User: A tryptophan on a strand of nodulation protein A from Mesorhizobium sp. marks one end of the site for my 84-residue minibinder. How do the two proteins meet?

Target: MRSAVQWRLCWENDLQLTDHVELSDFFRKIYGRIGSFDAKPFEGGRSWAGARPEVRLIASDAQGIAAHVGILRRFIKVGEVDFLVAELGLYGVRPDLEKLGISFSMRMVHPVLQQLAVPFAFGTVRHAMRSHVERFCREGIAAIVPGVKVRSSRANVHHDLPSTRLEDVIVLVSPIGRSIDEWPPGDVIDRNGSEL

Starting binder: SDDDDDLYEDLQAKAIKIQILYSAIVRRGNRPKYKEKNKADLKELKATYEEIKAALAKSKANKKNVKKKAKEVDKQIAELEALL

Modelled complex:
């Protein structure tokens, strides 16, 4: 039931150890359904995998945490242009709420993005999620940047893998108070660090 | 109903907007450099709050949860006015 879910905004610096443990339990359950590799970063009470969010939007109900999105302002490099974006990531929704029609809503993220005063929101999703992403594009919420790959660092927890990777993923952007035509040209986006 | 769920989500988005505006004003403080930005943001926060109150007057759904958030917003506005 969506009406039982409460959303709150939390700055990363205000989270306490108990918040991190609760979030890590949530993420282990969510990403554990994908596989043990995806859940591994959240062992030991860690509530982030690669890059740490600056601010979080957290939904809760009587059963606990129901949904999460992280937001991080960071510089990325698109082709030769280095500029500030708000990266969205660290998405999760509890499985029992997926069947009830509860889904993460960009409605909650939008006012945060407006206040952060960055030119674009930026995110990456796996190609398997393309049909879901195309709905956002039809609604005018975001646009796919075609023909690009993303260079990212790996989290330390995967220390026996290469330190950087070039990912073939869907890149979604949302202009904030400007035109999508202002997005720079380039076929490689350097995240300048780990993914959110 | 779906209309009630959409209203509830819209009200929560407005509440998030209030939270981020409140946080921004508190973090800047009352420094002269930010006087006009804080004034504009407080005005926008108050306007968003009026939208929430107007929507609540027209709907009976989920009033307990939204009423708790409204009480918190009253406190936050008082704190910001004292700060500024």
């Amino acid at each position: 039931m969506r009406s039982a879910v409460q959303w709150r905004l939390c700055w990363e610096n205000d989270l306490q150890l108990t918040d991190h443990v609760e979030l890590s339990d949530f993420f282990r359950k969510i990403y554990g359904r994908i596989g043990s590799f995806d859940a591994k970063p959240f062992e030991g009470g860690r509530s982030w995998a690669g890059a740490r969010p600056e601010v979080r939007l957290i939904a809760s109900d009587a059963q606990g945490i129901a949904a999460h999105v992280g937001i991080l302002r960071r510089f990325i490099k698109v082709g030769e242009v280095d500029f500030l974006v708000a990266e969205l990531g660290l998405y999760g929704v509890r499985p029992d709420l997926e069947k009830l029609g509860i889904s993460f809503s960009m409605r909650m993220v939008h006012p945060v993005l407006q206040q952060l005063a960055v030119p674009f929101a930026f995110g990456t999703v796996r190609h398997a999620m393309r049909s879901h992403v195309e709905r956002f594009c039809r609604e005018g919420i975001a646009a796919i940047v075609p023909g690009v790959k993303v260079r990212s660092s790996r989290a330390n927890v995967h220390h026996d893998l290469p330190s950087t990777r070039l990912e073939d993923v869907i890149v979604l952007v949302s202009p904030i108070g400007r035109s999508i035509d202002e997005w720079p040209p380039g076929d490689v986006i350097d995240r300048n660090g780990s993914e959110l | 109903s779906d209309d009630d769920d959409d209203l509830y989500e819209d009200l929560q988005a407005k509440a998030i907007k209030i939270q981020i505006l409140y946080s921004a004003i508190v973090r800047r403080g009352n420094r002269p450099k930010y006087k006009e930005k804080n004034k504009a943001d407080l005005k926008e926060l108050k306007a968003t709050y009026e939208e929430i109150k107007a929507a609540l007057a027209k709907s009976k759904a989920n009033k307990k949860n939204v009423k708790k958030k409204a009480k918190e917003v009253d406190k936050q506005i008082a704190e910001l006015e004292a700060l500024l």

Advisor: Binder helix 1 runs from the target's R2 and R107, across a largely nonpolar patch of strand and helix, to that tryptophan, W11. Binder helix 3 reaches target Q6 and W7. Every structure and binding effect here is a computed judgment of a predicted interface, not a measurement.

User: Binder K17, in helix 1, rests against target P111. Can I order K17->Y without worrying about losing binding?

Advisor: Yes, binding is predicted to hold steady. Tyrosine also meets P111, and its ring apparently adds little. The starting design remains the incumbent, the best so far and the base for the next mutant.

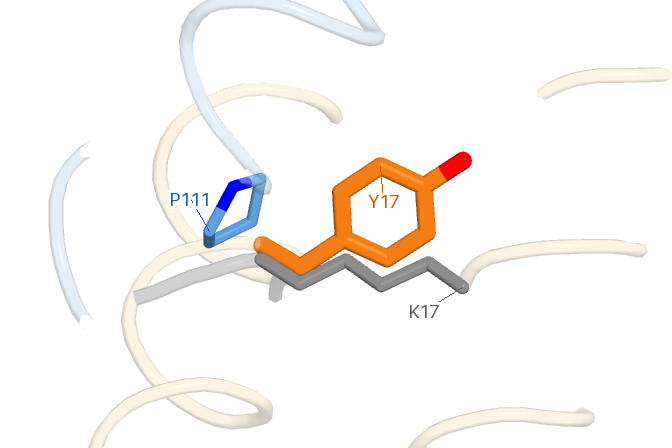
K17->Y beside target P111, with the old side chain gray, the new one orange and target residues blue. Each close-up shows one of several predicted models, with close polar atoms joined by dashes; a bond that most other predictions lack is treated as absent in the text.

User: Any binding benefit from K17->V at that same P111 contact?

Advisor: No predicted benefit, no harm. Valine reaches the proline too, suggesting that this contact accepts quite different side chains. K17 stays.

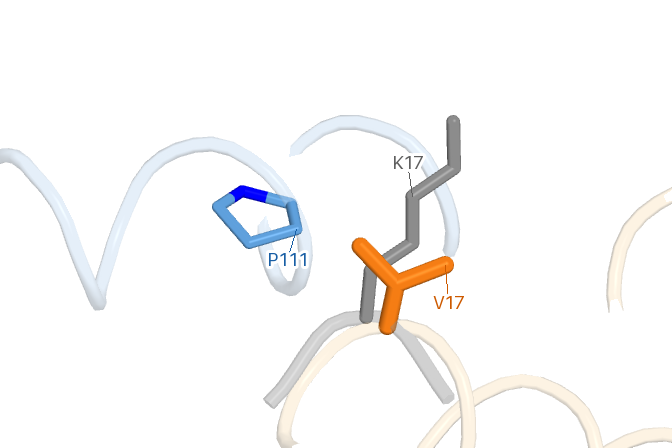
K17->V beside target P111.

User: In helix 1, binder D6 and E9 form salt bridges with target R2, and D6 has a backbone hydrogen bond with target R107. Does the mutant with D6->E and E9->D enhance binding?

Advisor: Yes, it slightly enhances predicted binding and becomes the incumbent. Both acids now pair with both arginines, though binder D5 loses its bridge to R2. The exchanged lengths may place the charges better, but neither substitution can take sole credit.

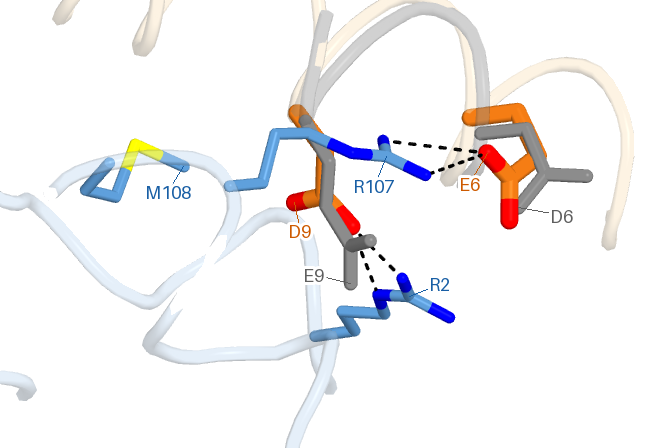
D6->E and E9->D with target R2, R107 and M108.

User: Binder K63 sits in a loop, without lasting target contact. Does K63->F hurt binding?

Advisor: No, it is predicted to help, and F63 joins the incumbent. Phenylalanine makes no consistent contact either, and binder A13 stops leaning on target R107, so the contacts do not explain the gain.

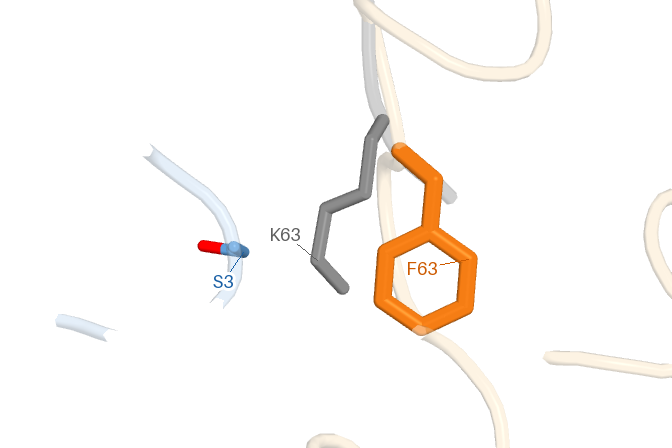
K63->F with target S3.

User: Binder D9 now lies against target R2 and R107, pairing with both. Does D9->E do anything to binding at all?

Advisor: Not really, the prediction is neutral. Glutamate keeps both salt bridges and lies against target F104 and R107. With binder E6 present, either acid seems to serve. D9 stays.

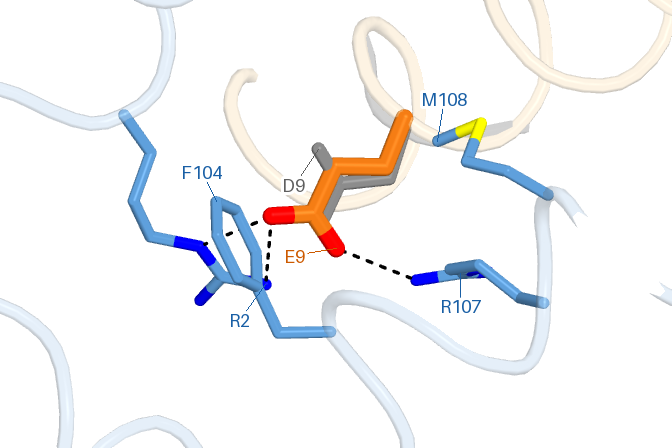
D9->E with target R2, F104, R107 and M108.

User: Next along the helix, binder D10 only grazes target R107. Can I order D10->E without losing binding?

Advisor: Yes, binding is expected to hold. Glutamate also just brushes R107, so the same charge with longer reach seems to offer nothing extra. The incumbent keeps D10.

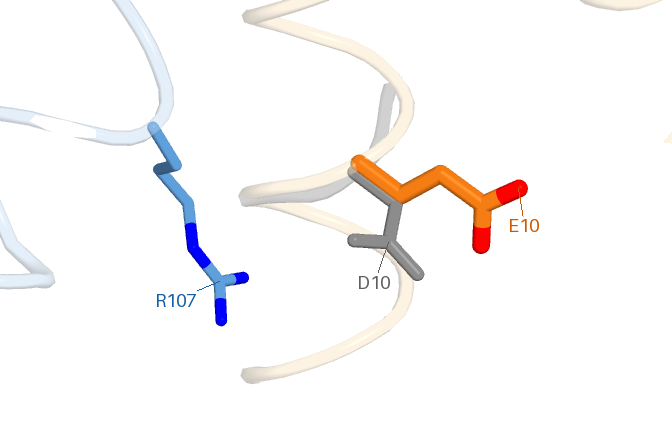
D10->E beside target R107.

User: Binder Y8, in helix 1, lies along target R2, S3 and V5, hydrogen bonding to the backbone of the last two. Any benefit from Y8->I?

Advisor: None, it is a predicted liability. Isoleucine retains only a contact with S3. It lacks tyrosine's broad ring and hydroxyl, which probably hold the target's N-terminal stretch. Y8 stays.

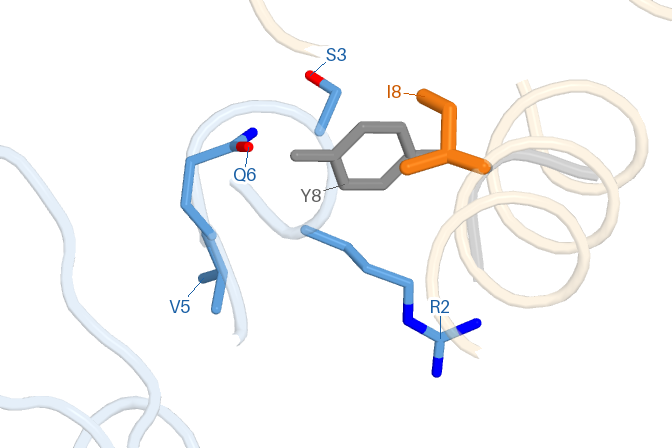
Y8->I with target R2, S3, V5 and Q6.

User: Binder V66, in helix 3, has no persistent target contact. Does V66->I enhance binding?

Advisor: Yes, modelled binding improves slightly, and I66 is carried forward. Isoleucine does not engage the target either. Its extra carbon might improve the binder's own packing, but the interface offers no explanation.

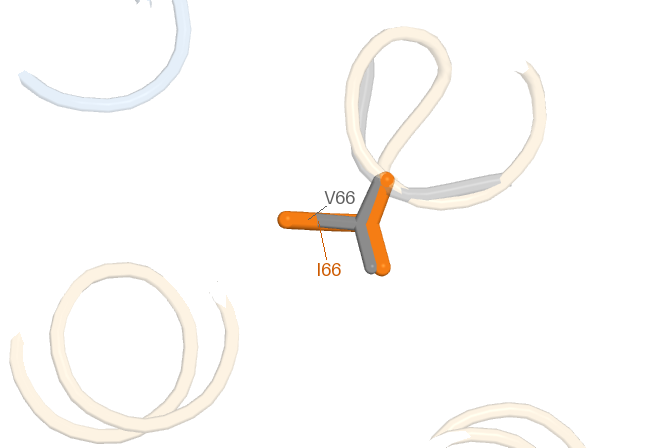
V66->I, with no target residue near enough to draw.

User: Binder D5, in helix 1, touches target R2, while D41, in helix 2, skims target Q115. Do D5->Q and D41->Y together hurt binding?

Advisor: Yes, they hurt predicted binding. Q5 hydrogen bonds to the backbone of target R2 and S3, and Y41 still only skims Q115. Binder Y8 shifts from target R2 and S3 toward M1 and A4. That shift may be the cost, though the two substitutions cannot be separated. Neither is kept.

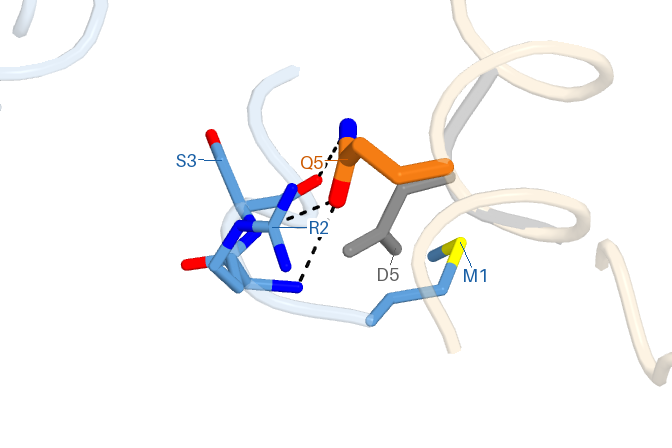
D5->Q with target M1, R2 and S3.

User: Binder D9 pairs with target R2 and R107. One turn along, Q12 hydrogen bonds to the backbone of target V5 and W7 and touches W7 and M108. Does D9->K with Q12->L do anything to binding?

Advisor: Yes, it greatly weakens predicted binding. The binder can no longer be placed reliably, so its contacts are unknown. Lysine would face two like charges, and leucine's side chain cannot hydrogen bond. Either or both could be responsible, and the incumbent stands.

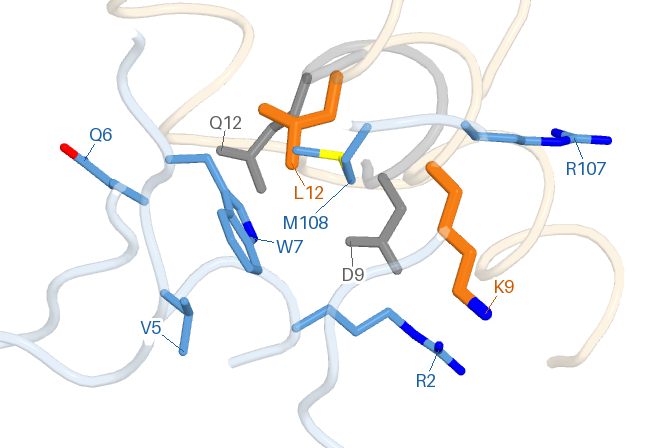
D9->K and Q12->L with target R2, V5, Q6, W7, R107 and M108.

User: Binder I20, in helix 1, nestles among target L9, W11, V112 and Q115. Can I order I20->L without worry?

Advisor: No, predicted binding drops sharply. Leucine meets the same residues, but binder I16 loses target P111, and binder D9 and D10 lose salt bridges to target R107. Moving the side chain's branch point may change how the whole helix sits. I20 stays.

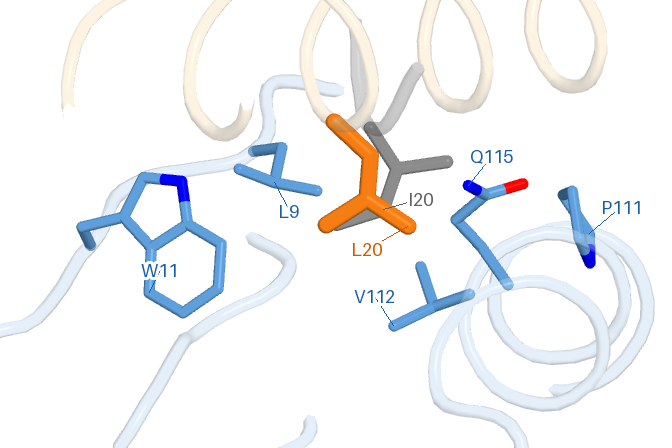
I20->L with target L9, W11, P111, V112 and Q115.

User: On the same helix, binder I16 sits among target W7, R8, L9, L57, M108 and P111, and binder S23 touches and hydrogen bonds to target W11. Any benefit from I16->E with S23->F?

Advisor: None, the pair is a severe predicted liability, and no trustworthy binding arrangement emerges. Burying a charge in a mostly nonpolar pocket is probably costly, while phenylalanine lacks serine's hydroxyl and may crowd W11. Their shares are unknown, and neither is kept.

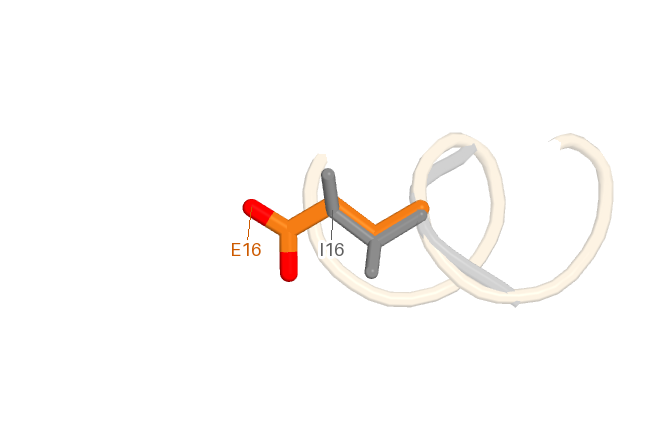
I16->E, with the old binder laid onto the new pose and no target residue near enough to draw.

User: Binder K69, in helix 3, hydrogen bonds to the backbone of target W7. Does K69->Q enhance binding?

Advisor: No, computed binding is essentially unaltered. Glutamine scarcely reaches target Q6 and W7, so the bond seems dispensable, or offset by small shifts elsewhere. K69 stays.

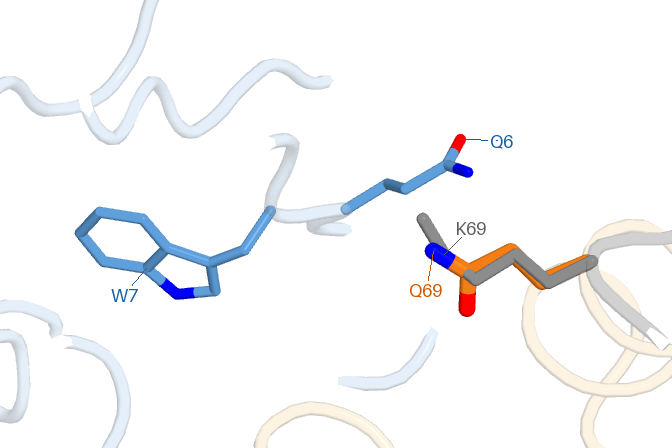
K69->Q with target Q6 and W7.

User: In helix 1, binder D5 touches target R2, and A13 lightly brushes target R107, M108 and P111. Does D5->W with A13->P hurt binding?

Advisor: Yes, it is predicted to hurt. W5 spreads over target R2, S3 and A4, and P13 meets R107 and M108. However, binder E6 loses its bridge to R107, and binder Y8 its hydrogen bond to S3. Proline may strain the helix, or tryptophan may displace Y8. The incumbent is unchanged.

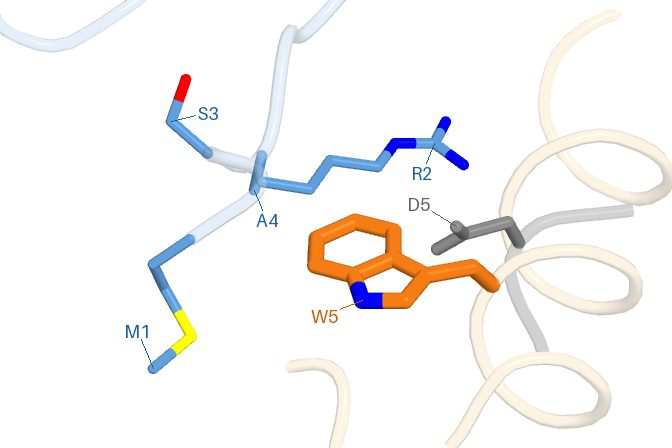
D5->W with target M1, R2, S3 and A4.

User: Back to binder Q12, with its bonds to the backbone of target V5 and W7. Does Q12->T alone do anything?

Advisor: Yes, it slightly weakens modelled binding. Threonine still touches target W7 and M108 but loses those bonds, probably because it is too short. A new salt bridge from binder R27 to target D14 may soften the loss. Q12 stays.

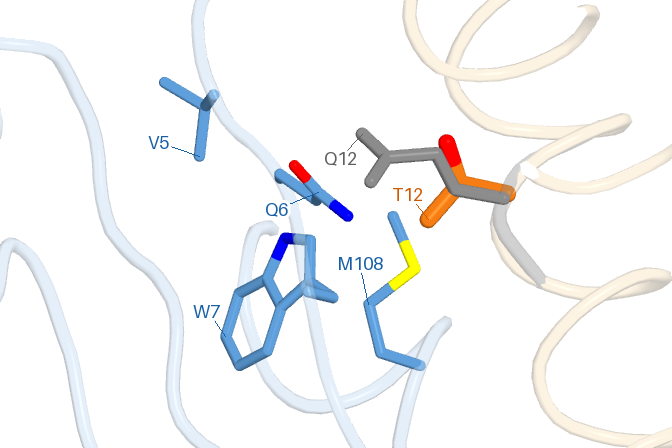
Q12->T with target V5, Q6, W7 and M108.

User: Binder I16 fills the pocket between the target's W7 strand and P111 helix. Can I order I16->M without losing binding?

Advisor: No, binding is expected to drop. Methionine keeps the same neighbours and adds target V112, but binder Y8, D10 and Q12 lose contacts with target V5, R107 and W7, respectively. Compact, branched isoleucine probably seats the helix better than a long, flexible chain. I16 stays.

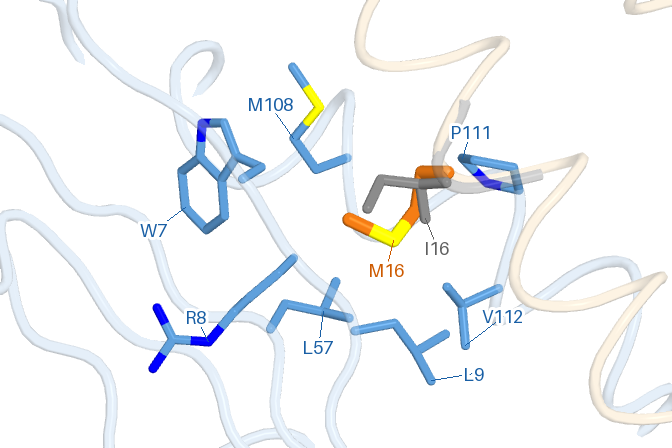
I16->M with target W7, R8, L9, L57, M108, P111 and V112.

User: Which design comes out best overall?

Advisor: The incumbent carrying D6->E, E9->D, K63->F and V66->I. It is predicted to bind far better than the start, with a confidently modelled interface.

Final binder: SDDDDELYDDLQAKAIKIQILYSAIVRRGNRPKYKEKNKADLKELKATYEEIKAALAKSKANFKNIKKKAKEVDKQIAELEALL

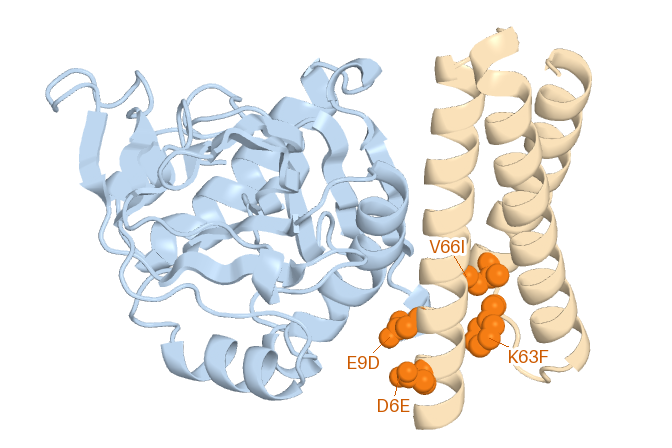
The final complex, with the target pale blue, the binder pale orange and side chains that differ from the start as orange spheres.

User: What does this target want from a binder?

Advisor: The predictions favor a helix with isoleucine at binder positions 16 and 20, facing the nonpolar surface around target L9. Shape appears to matter, since even methionine at 16 or leucine at 20 falls short. They also favor tyrosine at 8 and glutamine at 12 to hydrogen bond with the target's backbone, and acids at 6 and 9 facing target R2 and R107.

Binder positions 10, 17 and 69 tolerate the substitutions tried. Phenylalanine at 63 and, slightly, isoleucine at 66 are favored without lasting target contact.

The predictions argue against shortening binder Y8 or Q12. With less certainty, because these substitutions come in pairs, they also advise avoiding positive charge at 9, a buried acid at 16, bulk at 23, proline at 13, and replacements at 5 that may disturb Y8.